The target is the transcriptional repressor NrdR from Syntrophotalea carbinolica.

Target sequence: MKCPFCGFADTRVIDSRLGKEGNNIRRRRECSQCERRFTTFERVEDMLPLIIKKDARRQPFDRKKVIGGIQRACEKRPVSIATIEKIVDTLERQLQESGEREIESKIIGQAVMDALHDLDQVAYVRFASVYRQFKDINEFMAELKDILAEGGNVRDN

Starting nanobody (VHH) sequence: ELQLVESGGGLVQAGGSLTVSCAASGYISSLGVIGWSRQAPGKERELVAGINWLGGTKYADSVKGRFTISRDNAKNTLYLQMNSLKPEDTAMYYCAAATGLKSFEDLVSGYSYWGQGTQVTVSG

Structure prediction before any mutation:
């Protein structure tokens, strides 16, 4: 593996540890040229299904893209990056457990929306507005009303 | 609120088969899990089988290959097909659900929703 600091092609592993859940390996590496140290992670790449897009094209599951979408929906919300990563870790685990080779992108979007619905309703509405591609303001307002009624801004007085 | 109602338990001879079902009323989020736990007299509750929103499954080692979990999303109903039953499978079988960011192990935790259970008795 190339050194990320100086680009030298020869780096050596000086420590390896099994990850917290046993599904990855954390390695400490040292560059033979600049002697700087860095950490890498190894995981099984081919355990996730291909994503079937709206236009029927297949793309690999892209963890960073999913995190980025959730981060934008959670902007200025009290939702930590650790919580967002847990949502995506849980999604990846469920995709791996399903055994499916291919899955429609709408299913991923629905799972993320359901996670956000339970976590932060403003973030849910932001994500849903992009994902559902509402074409009618009344449809959007109806969804917002349902969320507010379920989300507990209603109290008995 | 999520409510779970089990049915289909009964008395069965060793080597026989039985299907238990669980009717769910209410919502189970996409990152939640649903499944079956069981408790024999004098023993702790144990996970039997679970299924996630995407159809991924997990089975206890003691039932793997003999039991099959499935769900019918249109009827909001969970099934456990039990084949090659043994006397040690005798227990109260509970339908359980854990909503939110949950794993299959949460089906036996204090945070899961539980039904009242259905008795399965294997004689012989």

All structures and outcomes described here are computed, and none is measured by experiment.

The first mutant, S29→K in the binder's CDR1 (numbering is sequential along each chain), is predicted to be an improved binder. The starting design has no reliably modelled position on the target, whereas the mutant settles with K29 lying against target D118 and forming a salt bridge to it. Lysine offers reach and a positive charge that serine lacks, and pairing with this acidic helix residue probably helps to locate the loop. K29 is carried forward.

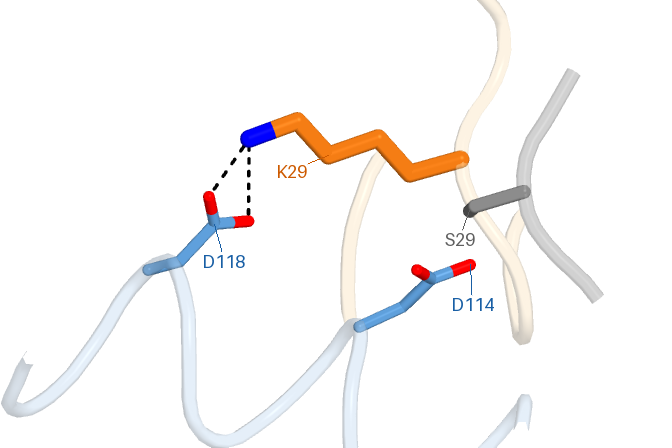
S29→K near target D114 and D118, with the old side chain in gray, the new one in orange and target residues in blue. Throughout, dashed lines are the polar contacts of just the one model drawn; the discussion ignores those that don't recur across predictions.

The G56→E mutant, in CDR2, is predicted to bind far less tightly than the best design so far. Binder G56 only grazes target E97 and S98, and with glutamate in its place no dependable complex emerges. Repulsion from E97 is one possible cause, but glycine has no side chain, so the added bulk could matter just as much. G56 stays.

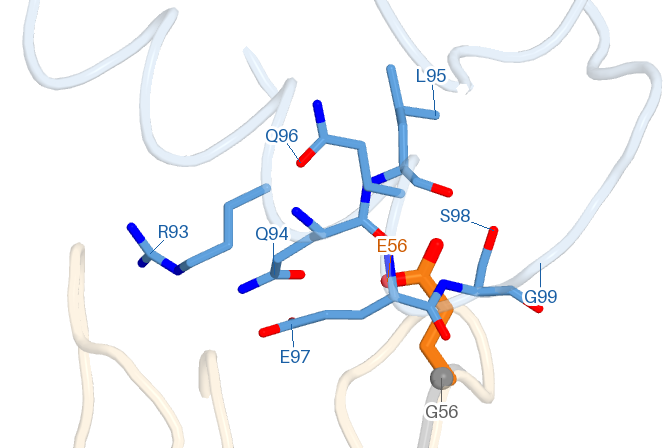
G56→E laid onto the earlier design's pose, beside target E97 and S98.

Introduced at the same position, G56→R gives a predicted affinity that is severely compromised. Arginine could in principle pair with target E97, yet the light contact made by glycine gives way to an uncertain binding mode. Since both charges fail, size or backbone geometry is a likelier explanation than electrostatics, and the mutation is dropped.

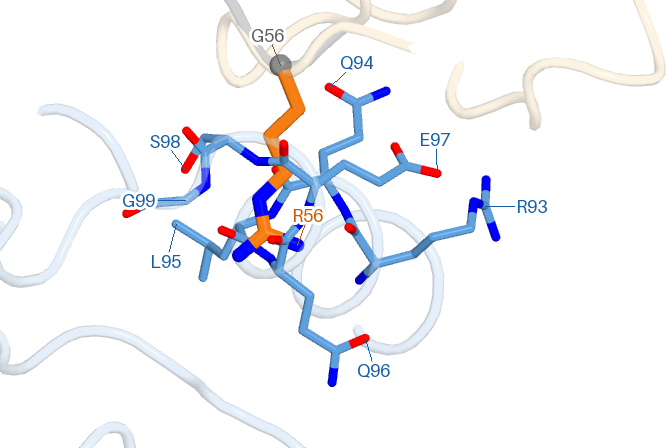
G56→R superimposed on the earlier design's pose, with target residues R93 through G99.

One would expect the L54→E mutant to bind much more weakly than the best design so far. Binder L54, in CDR2, rests against target Q94 and L95 on a helix and I103 on a strand, while the glutamate version cannot be placed with confidence. A carboxylate in this largely nonpolar patch would have to shed water with little compensation, which plausibly accounts for the loss. Leucine is retained.

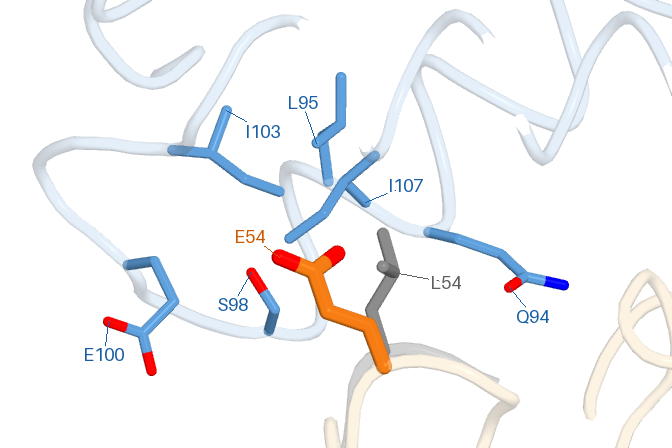
L54→E laid onto the earlier design's pose, among target residues including Q94, L95 and I103.

Mutant K29→L behaves in the model as a badly compromised binder. Leucine cannot make the salt bridge that K29 forms with target D118, and the complex is again poorly defined, as it is with serine here. The comparison suggests that, in this design, a larger side chain is not enough and lysine's charged tip matters. K29 remains.

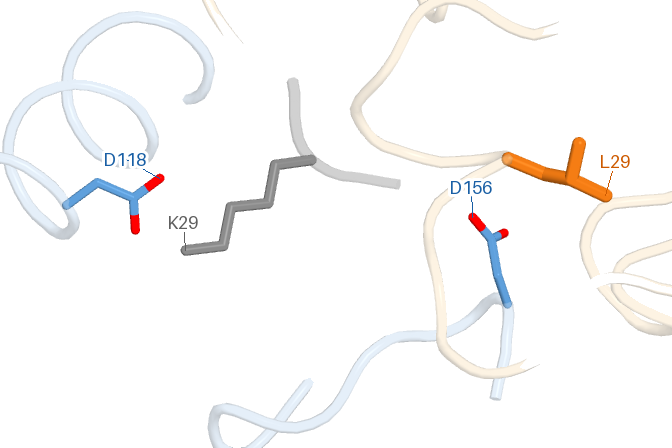
K29→L overlaid on the earlier design's pose, with target D118 and D156.

With S30→R in CDR1, the binder is predicted to hold the target far less tightly. Binder S30 fits against target A111 and D114, hydrogen bonding to D114 through both its backbone and its hydroxyl. The arginine mutant finds no convincing placement. Although the nearby aspartates might seem to welcome a positive charge, the loop probably lies too close to the helix to accommodate so long a residue. Serine is kept.

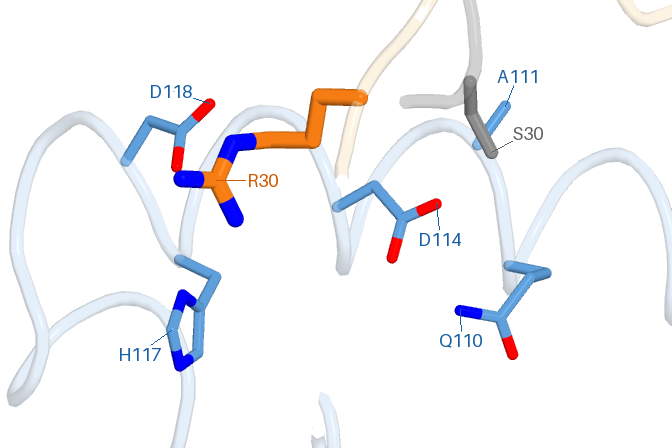
S30→R laid onto the earlier design's pose, near target A111, D114 and D118.

Placed in CDR3, K102→Y lowers the predicted affinity. Binder K102 makes a backbone hydrogen bond to target R93, whereas tyrosine lacks that bond and leans on T90 instead. The effect extends to CDR2, where binder N52 and W53 both lose their hydrogen bonds with target Q94. The ring's new contact apparently does not repay those losses, and the mutation is set aside.

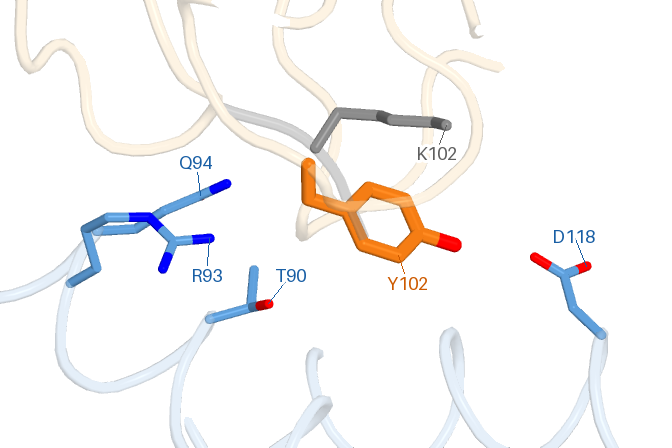
K102→Y with target T90, R93, Q94 and D118.

The K102→D mutant would also be expected to bind more weakly than the best design so far. Aspartate preserves the backbone hydrogen bond to target R93, binder W53 gains a different hydrogen bond to Q94, and binder L54 now meets S98. However, the bond from N52 to the backbone of target Q94 and the backbone bond from W53 to Q94 disappear again. That shared loss suggests that replacing K102 disturbs how CDR2 sits on the helix, so lysine stays.

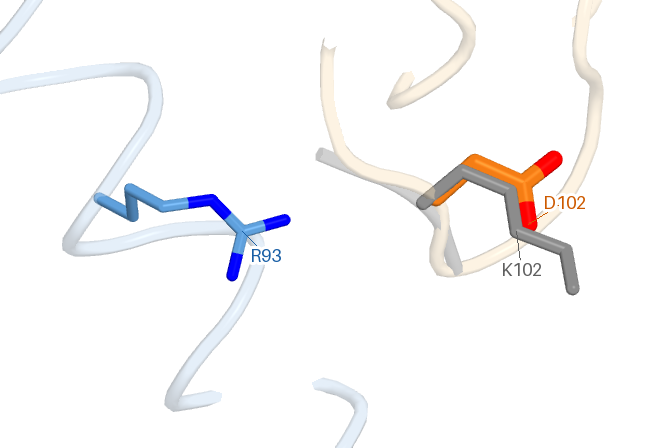
K102→D beside target R93.

Mutant G56→Y is modelled as a much poorer binder. Where glycine skims target E97 and S98, tyrosine leaves the nanobody without a well-defined bound position. An uncharged residue failing as the charged ones do strengthens the case for a constraint on shape, and the mutation is discarded.

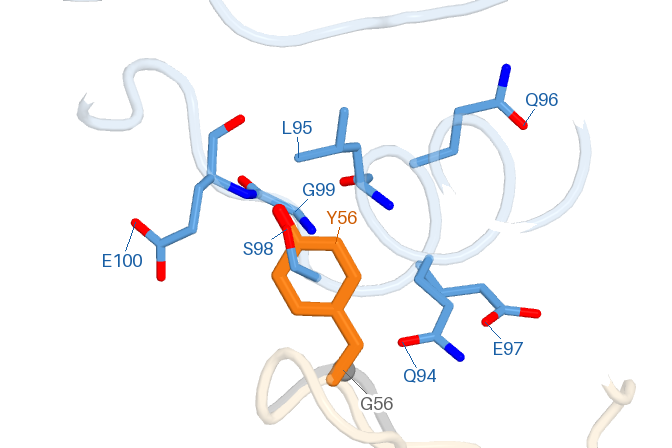
G56→Y superimposed on the earlier design's pose, with target residues Q94 through E100.

The G56→T mutant is computed to bind far less tightly than the best design so far. Even this modest side chain, replacing glycine's glancing contact with target E97 and S98, yields no trustworthy complex. Either there is very little room here or the CDR2 turn needs backbone angles that glycine adopts most easily. G56 is again retained.

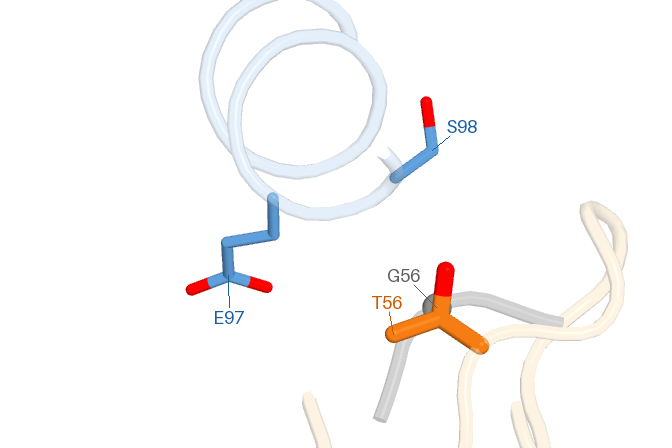
G56→T next to target E97 and S98.

Introduced into CDR1, V33→L sharply reduces the predicted affinity. Binder V33 has only marginal contact with target Q94, yet the leucine mutant cannot be positioned reliably. The contacts do not explain so large an effect, though leucine's different shape may disturb the support for the binding loops. Valine stays.

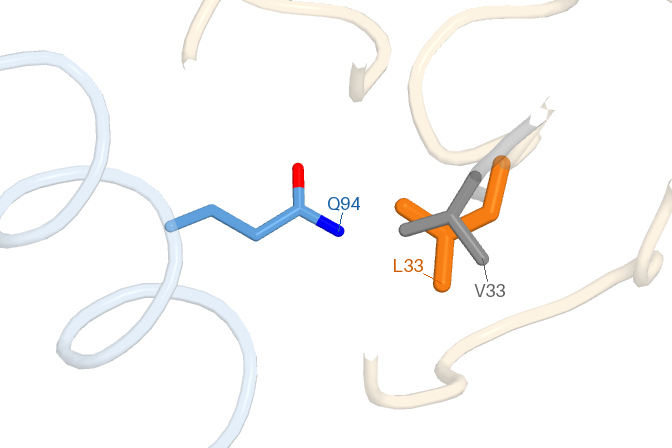
V33→L laid onto the earlier design's pose, near target Q94.

One would expect the W53→V mutant, in CDR2, to bind about as tightly as the best design so far. Valine keeps the backbone hydrogen bond to target Q94 but gives up tryptophan's packing against I107 and A111. Meanwhile, binder S30 exchanges its packing against A111 and D114, and its side-chain bond to D114, for a hydrogen bond to D118, and binder K29 comes to rest on D114. These adjustments may offset the missing ring. With no clear gain, the mutation is not adopted.

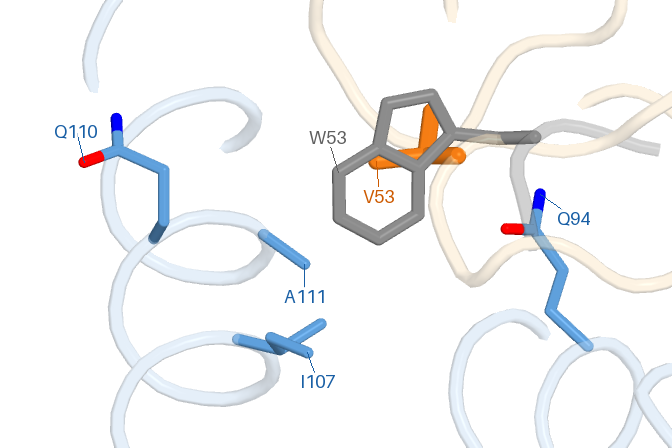
W53→V with target Q94, I107, Q110 and A111.

Mutant G32→S, in CDR1, comes out of the prediction as an improved binder. Serine, like the glycine it replaces, only brushes target Q94, and the new contact appears elsewhere, between binder W53 and target Q110. The benefit therefore seems indirect, perhaps because serine restricts a flexible loop and helps to seat its neighbors. S32 joins K29 in the best design so far.

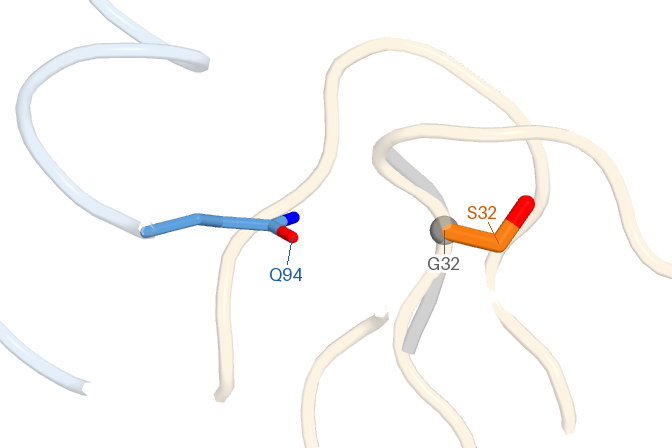
G32→S beside target Q94.

The W53→Y mutant is predicted to bind more tightly than this updated design. Tyrosine keeps the backbone hydrogen bond to target Q94 and the contact with A111, lets go of I107 and Q110, and both touches and hydrogen bonds to D114. A ring tipped with a hydroxyl plausibly suits this boundary between nonpolar and acidic surface better than tryptophan or valine does.

The binder's CDR1 contacts change too. Y27 now lies against target D118 and hydrogen bonds to it, while S30 gains a bond to the backbone of A115 and loses its contact with A111 and its backbone bond to D114. K29 still touches D118, but their salt bridge is gone. The improvement may reflect this whole rearrangement, and Y53 is carried forward.

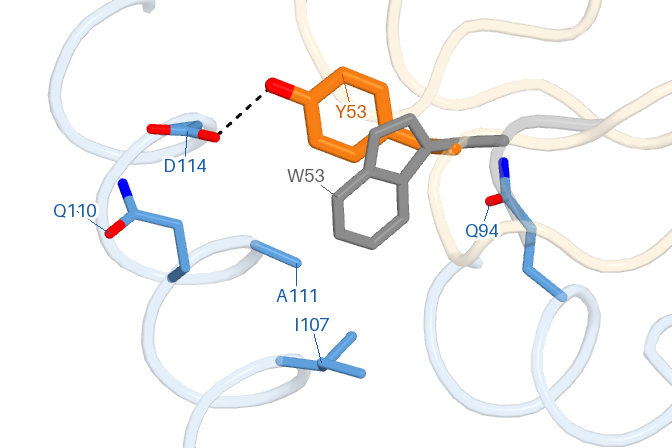
W53→Y with target Q94, I107, Q110, A111 and D114.

Added to that design, V33→I leaves the predicted affinity essentially conserved. Isoleucine makes the same faint contact with target Q94 as valine, and binder L54 gains a backbone hydrogen bond to Q94 without a clear overall benefit. Valine and isoleucine both branch at the beta carbon, unlike leucine, which may be what this position needs, although leucine was tested before S32 and Y53 were present. V33 is kept.

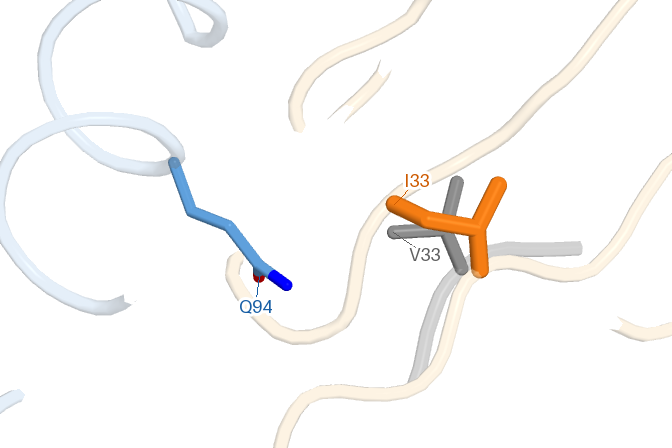
V33→I beside target Q94.

The L101→R mutant, in CDR3, would be expected to bind much more weakly than the best design so far. Both leucine and arginine lie against target K86, I87 and T90, so the contacts alone do not account for the drop. A likely cost is placing a positive charge near K86 and over nonpolar I87, where leucine supplies only hydrocarbon. The mutation is not kept.

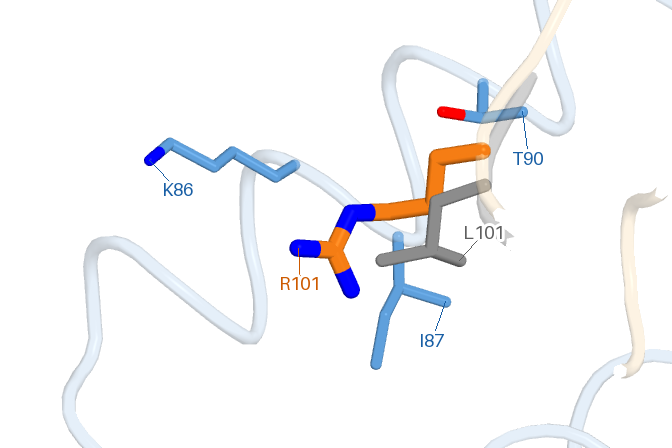
L101→R with target K86, I87 and T90.

Mutant L101→D is predicted to be a compromised binder. Aspartate stays against target K86, hydrogen bonds to T90 and forms a salt bridge with R93, but it loses leucine's packing against I87 and T90. Binder K102 also loses the backbone hydrogen bond that, in the best design so far, it makes to target Q94. A negative charge seems better tolerated than a positive one among these basic residues, yet neither appears to replace leucine's nonpolar fit. L101 stays.

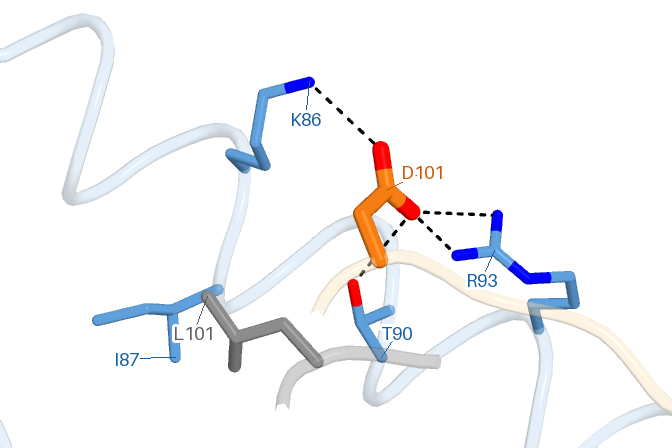
L101→D with target K86, I87, T90 and R93.

The best design overall combines S29→K, G32→S and W53→Y. It is predicted to bind far better than the starting nanobody, with moderate confidence in the modelled interface.

Final sequence: ELQLVESGGGLVQAGGSLTVSCAASGYIKSLSVIGWSRQAPGKERELVAGINYLGGTKYADSVKGRFTISRDNAKNTLYLQMNSLKPEDTAMYYCAAATGLKSFEDLVSGYSYWGQGTQVTVSG

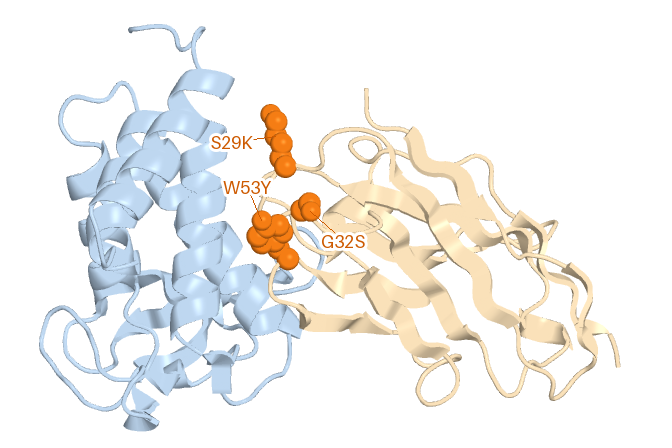
The whole final complex, with the target in pale blue, the binder in pale orange and the side chains that differ from the start as orange spheres.

The predictions favor a binder that meets this mostly helical surface of NrdR with hydrogen bonds around Q94 and nonpolar side chains on either side. Binder L31, N52, Y53 and K102 all hydrogen bond with target Q94. Leucine suits binder position 54, against target L91, Q94 and L95, and position 101, against K86, I87 and T90, while binder S103 and F104 extend the contact to R93 and E97. At the acidic patch formed by target D114 and D118, the favored binder residues are hydrogen bond donors of the appropriate size: tyrosine at 53, a small serine at 30 and lysine at 29, supported by Y27.

Binder positions with little direct contact matter as well, and the predictions prefer serine at 32, valine or isoleucine at 33 and glycine at 56. They argue against charge in place of L54 or L101, leucine at 29 or 33, a long residue such as arginine at 30, every side chain tried at 56, and replacements of K102 that disturb the hydrogen bonds between CDR2 and target Q94.